The target is the cobalamin-independent methionine synthase MetE C-terminal/archaeal domain-containing protein.

Target sequence: MKRSESRILTTHTGSLPRSPELQELLRSRLDPKDGEAEEFRTGVDEGVADVVAKQAEIGIDVINDGEQGRVQYATYVKDRLHGFDGEQVLRARPRLDMVDFPEFATQSGVSSSSTIPWPACTGPISWKDKDAVQRDIQRLKNATSGVETEEVFMTAASPGVIANFLPNEHYPSEEEYLYALADVMKDDYKAIVDSGLLLQIDCPDLAMTRVTQFSDLSQDQFIKIVEMHVEVLQYALAGLAPDRMRLHLCWGNTEGPHHQDVPLKEIINIVLKVQPLGISFEGANPRHAHEWKVWEDVKLPEGKVIIPGVLDTTTNFIEHPELIAERTVRYASVVGKENMMVGSDCGFGTSAWGRRVESRIAWAKLESMVEGARLASQQLW

Starting binder sequence: MTELEKKKRELFEFVILVLRQYGIGIPEEVLEELQKIEKESKSEDETKRRLSKVILEVLTSQV

All structures and outcomes described here are computed, and none has been confirmed by experiment.

The grip of the E33->T mutant on the target is predicted to neither tighten nor loosen. In the binder's second helix, threonine keeps glutamate's packing against target W353 and adds a hydrogen bond to it. Binder Q62 meanwhile loses its hydrogen bond to target R356, perhaps offsetting the gain. The starting design remains the parent sequence.

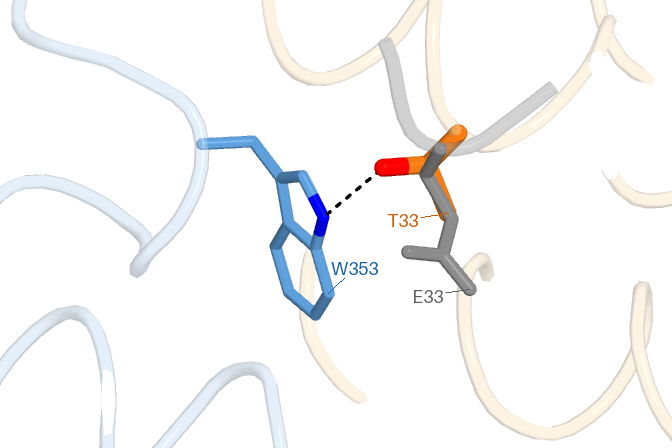
E33->T beside target W353, with the old side chain gray, the new one orange and the target blue. Only one of the repeated predictions is pictured each time, with dashes for its possible hydrogen bonds; the text goes by what most predictions agree on, which may be fewer bonds.

Once E33->L + T60->N is introduced, the predicted interaction weakens, and the binder cannot be placed reliably. In the parent sequence, T60 of the third helix hydrogen-bonds to target Q72 and rests against F165. Asparagine lacks threonine's methyl group and may suit that aromatic neighbor less well, although the two substitutions cannot be judged separately. Neither is kept.

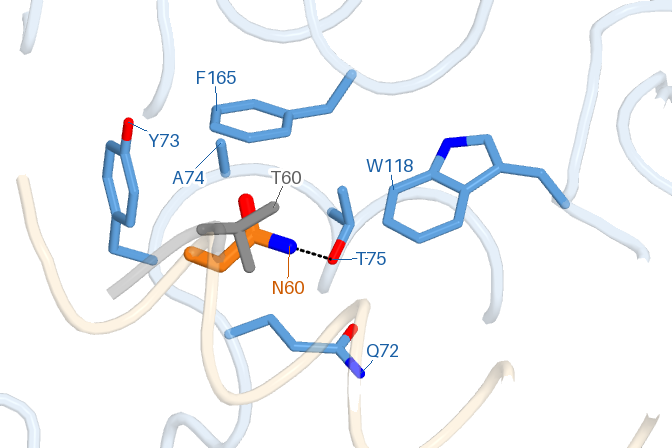
T60->N near target Q72, W118 and F165.

Predicted binding with R20->S + E33->K worsens, again leaving the binder's placement uncertain. Serine may be too short to reach target T106 from the first helix as arginine does, while lysine reverses the charge beside target W353. Either could be responsible, and the parent sequence stands.

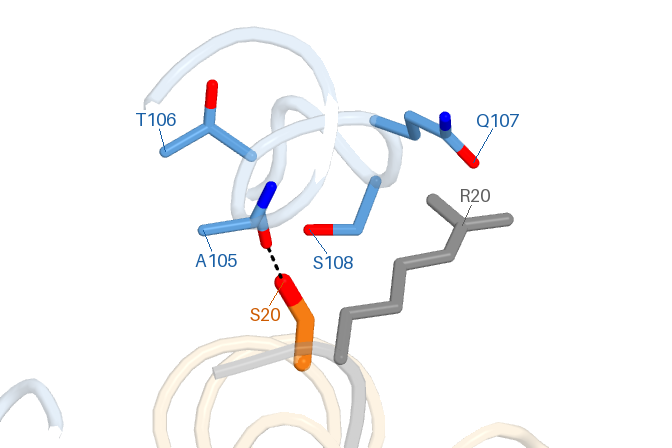
R20->S near target A105, T106 and Q107.

The modelled grip of the R20->L + L51->F mutant is about unchanged. Binder position 20 gives up target T106 and only grazes A105, while position 51, in the third helix, loses its packing against target I116. These contacts appear dispensable, or else are offset by new ones, such as a hydrogen bond from binder E57 to the backbone of target A352. The pair is not retained.

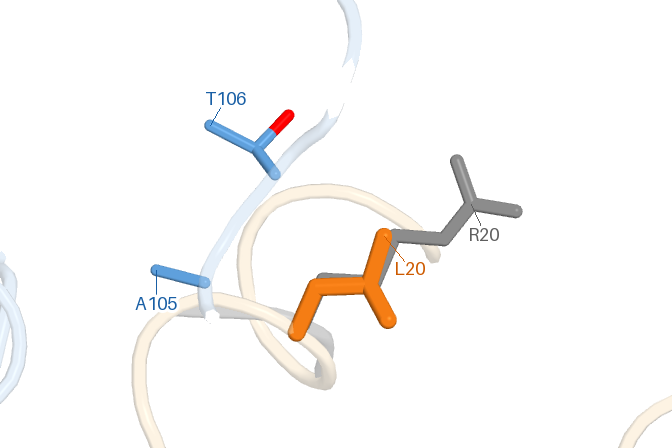
R20->L beside target A105 and T106.

Once Y22->N + L59->M is introduced, the predicted interaction strengthens greatly, and this mutant becomes the parent sequence. The first-helix tyrosine only brushes the target, whereas asparagine makes a hydrogen bond through its own backbone to target R95. A smaller side chain may let the main chain settle closer. In the third helix, methionine lies against target W118 as leucine does, and its flexible, polarizable side chain may fit the indole ring better. This comparison alone cannot divide the credit.

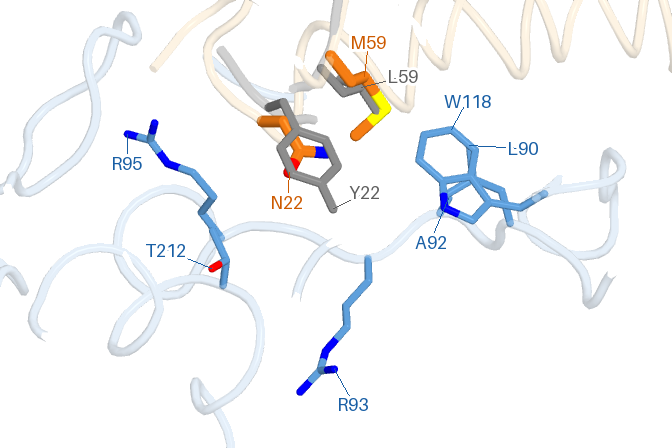
Y22->N + L59->M with target L90, R93, R95 and W118.

Computed binding with E10->Y + F14->H worsens sharply, and no dependable pose emerges. Both positions lie in the first helix, where E10 scarcely reaches the target but F14 spreads across target R91, A92, S114, T115 and I116. Putting a smaller, more polar ring on that patch is the likelier cause, though it is not tested alone. Both substitutions are dropped.

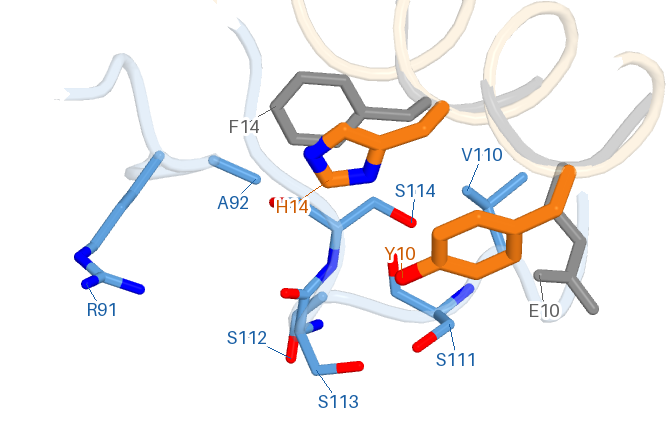
E10->Y + F14->H laid onto the parent's pose, near target R91, A92, V110 and S114.

The predicted grip of the L56->F mutant tightens. From the third helix, leucine touches target K78, W118 and P119, and phenylalanine keeps these while also reaching T75 and L166. The larger ring seems to fill a mostly nonpolar pocket more completely. F56 joins the parent sequence.

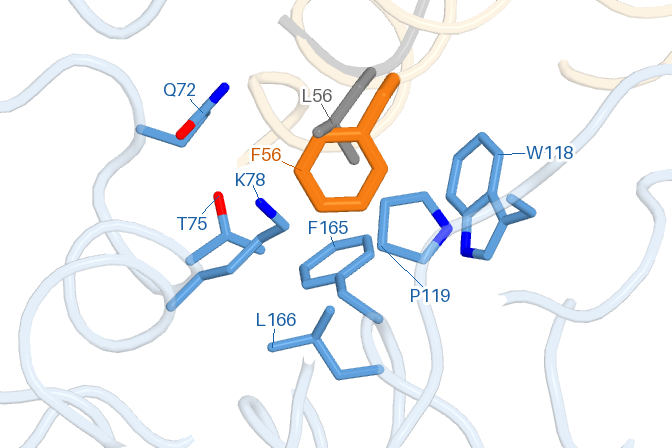
L56->F among target T75, K78, W118, P119 and L166.

Once I55->L + E57->V is introduced, the modelled interaction persists essentially unaltered. Leucine preserves isoleucine's contacts with target L90 and I116 and adds W118. Valine stays against target V71 and trades a hydrogen bond to W353 for packing against that ring and target L30. Modest nonpolar side chains appear acceptable at these third-helix sites, but the parent sequence stays as it is.

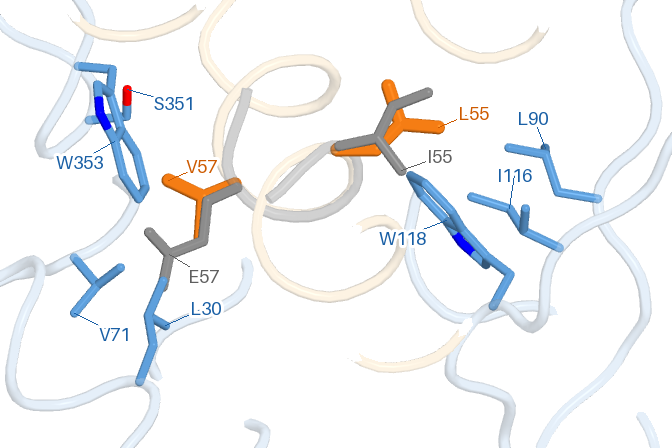
I55->L + E57->V with target L30, V71, L90, I116, W118 and W353.

Predicted binding with Q21->M + M59->L worsens greatly, and the pair is set aside. In the first helix, the Q21 side chain hydrogen-bonds to the backbone of target R93. Methionine packs in much the same place but cannot make that bond, and the link from binder N22 to target R95 also disappears. Leucine at 59 still touches target W118. The lost polar contacts offer a plausible explanation, though both substitutions may contribute.

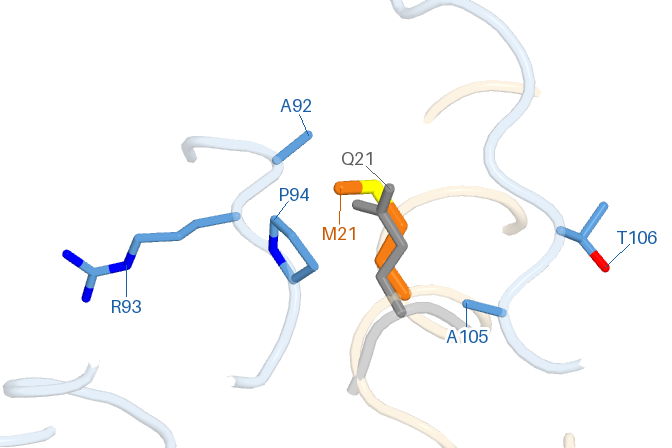
Q21->M beside target A92, R93 and P94.

The computed grip of the Q21->K + K53->Y mutant loosens drastically, so the parent sequence is unchanged. Position 53, in the third helix, touches target L30 with either side chain. Lysine at 21 keeps the main-chain bond to target R95, but the bond to target R93 is lost, as is that from binder N22 to R95. The recurrence suggests that the site needs glutamine's amide, and that length or polarity alone will not do.

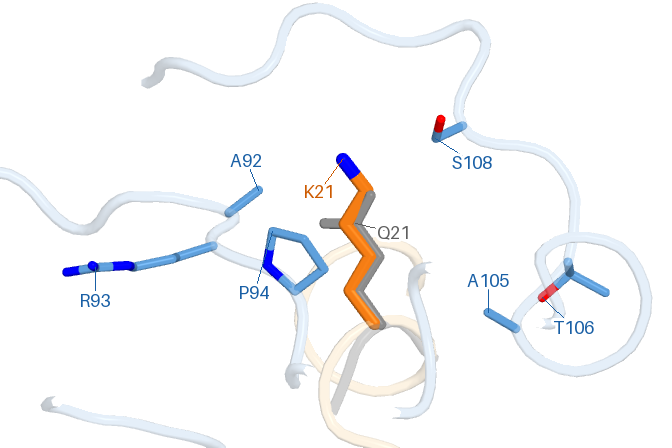
Q21->K beside target A92, R93 and P94.

Once G23->D + S52->Y is introduced, the predicted interaction weakens severely and the binder adopts a different pose. Loop residue G23 ordinarily makes a main-chain hydrogen bond with target E255, whereas aspartate merely skims target G109. In the third helix, tyrosine touches target Q88 and P117 but loses serine's hydrogen bond to the P117 backbone. Either site may need a small residue for close approach, and neither substitution is kept.

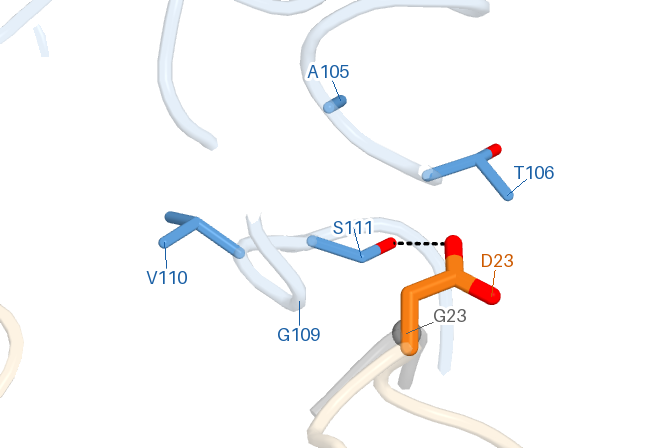
G23->D near target T106, G109 and V110, with the parent binder laid onto the mutant's pose.

Binding with M59->L alone is predicted to worsen, so methionine stays. Both side chains meet target W118, and that contact does not explain the difference. Elsewhere, binder G23 loses its bond to target E255 and binder I55 leaves target I116, hinting at a subtle shift in seating. Methionine evidently contributes in its own right, and the larger loss with Q21->M + M59->L implies that Q21 does too.

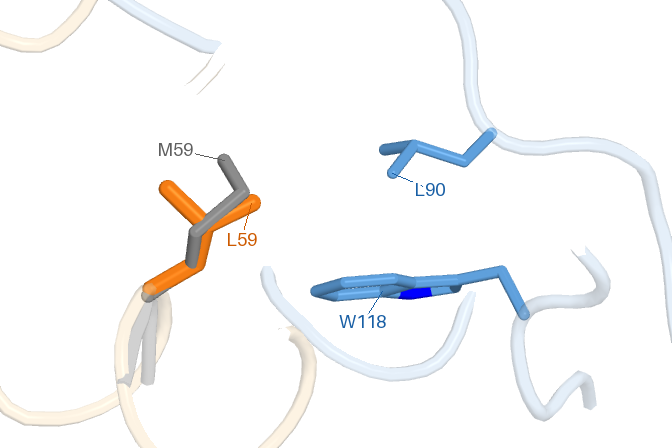
M59->L beside target L90 and W118.

The modelled grip of the V30->L + K53->P mutant tightens, and both substitutions enter the parent sequence. Leucine in the second helix lies against target W353, as valine does, and may cover more of the ring. Proline largely withdraws from target L30, which lysine touches. It usually strains a helix, but here it might adjust the third helix usefully, since binder K48 gains a hydrogen bond to the backbone of target T115 and contact with P117. The share of each substitution is unknown.

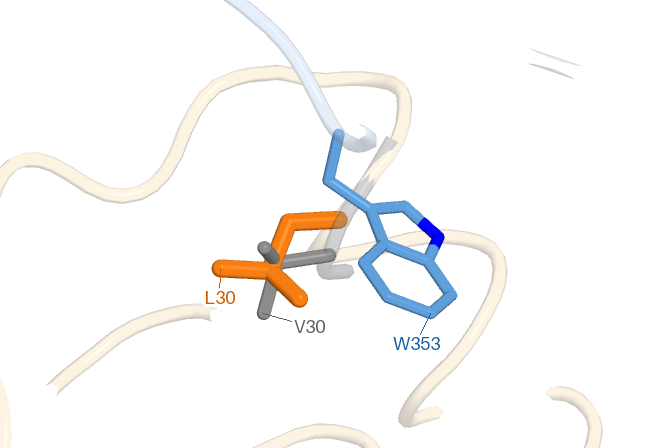
Binder V30->L beside target W353.

Once N22->Q + V63->T is introduced, the predicted interaction remains much the same. Glutamine keeps the backbone bond to target R95 and adds a hydrogen bond to the R93 backbone. At the binder's C-terminus, threonine exchanges valine's packing against target Y73 and C250 for backbone hydrogen bonds with N253. The polar gains may only balance the lost packing, and the pair is not carried forward.

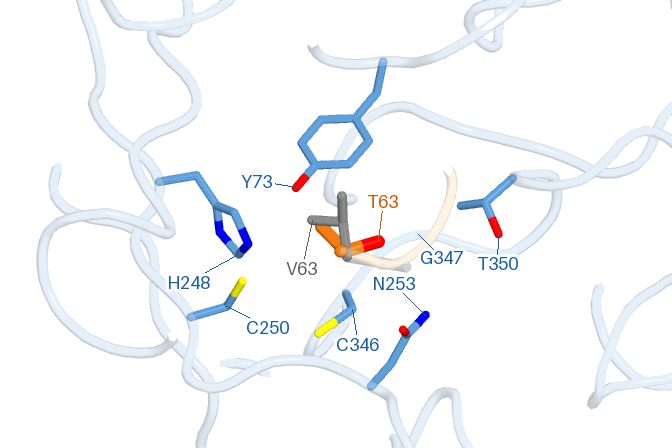
V63->T near target Y73, C250 and N253.

Computed binding with E57->Y worsens, and glutamate is retained. Tyrosine stays against target L30 and Q72 and reaches V71 and W353, but forfeits hydrogen bonds to target S351 and the A352 backbone. Because valine is tolerated here in an earlier background, alongside I55->L, the ring's bulk may matter as much as the missing bonds.

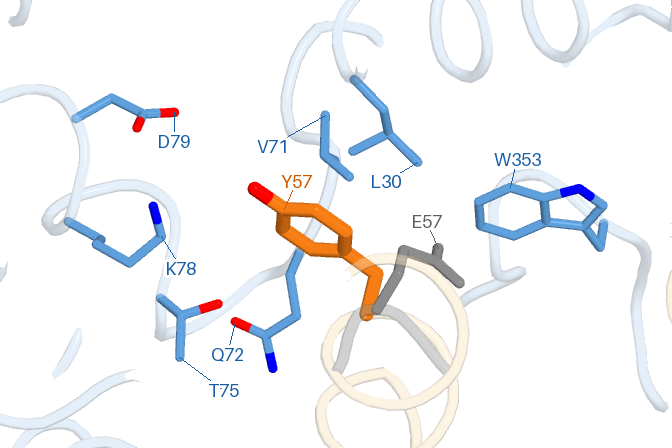
E57->Y among target L30, V71, Q72 and W353.

The predicted grip of the Q21->I + V63->F mutant loosens, and neither substitution is adopted. Isoleucine lies along target A92, R93 and P94 but, like methionine and lysine, makes no hydrogen bond to the R93 backbone. Phenylalanine keeps the terminal contact with target Y73 and loses C250. The result fits a need for glutamine at 21, though the terminal ring may also carry a cost.

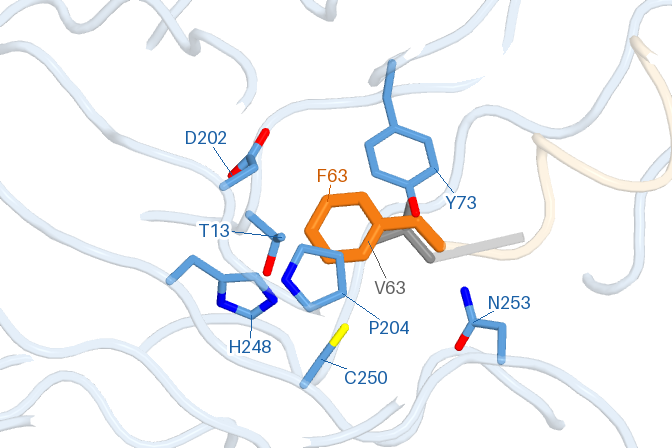
V63->F near target Y73, P204 and C250.

The best design overall carries Y22->N + V30->L + K53->P + L56->F + L59->M. It is predicted to bind far better than the starting design, with a confidently modelled interface.

Final binder sequence: MTELEKKKRELFEFVILVLRQNGIGIPEELLEELQKIEKESKSEDETKRRLSPVIFEVMTSQV

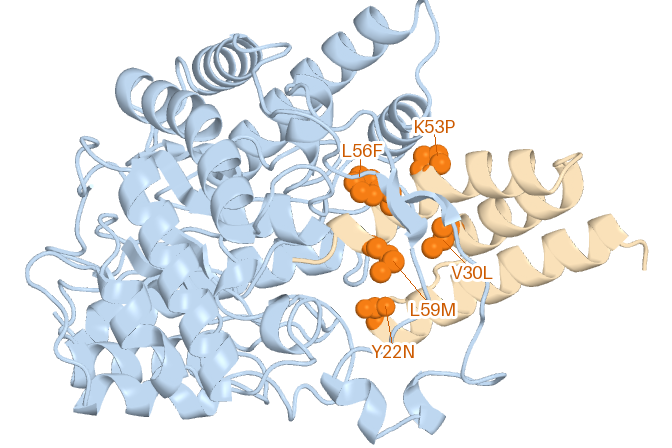
The final complex, with the target pale blue, the binder pale orange and the side chains that differ from the start as orange spheres.

The predictions favor a binder whose third helix presents nonpolar side chains around target W118. The firmest evidence is for phenylalanine at 56 and methionine at 59, each preferred to leucine in a single substitution. In the first helix, they favor a hydrophobic ring at 14, spanning target L90 to A92 and S114 to I116, and glutamine at 21 to bond with the target R93 backbone. Binder L30, E33, V54 and V58 surround target W353. Asparagine or glutamine suits position 22, and leucine at 30 is favored together with proline at 53, although these preferences, like those at 14 and 21, rest on paired substitutions.

The predictions disfavor tyrosine at binder position 57, where glutamate or valine is accommodated. With less certainty about the individual causes, they also argue against histidine at 14, replacing Q21, enlarging G23 or S52, and exchanging T60 for asparagine.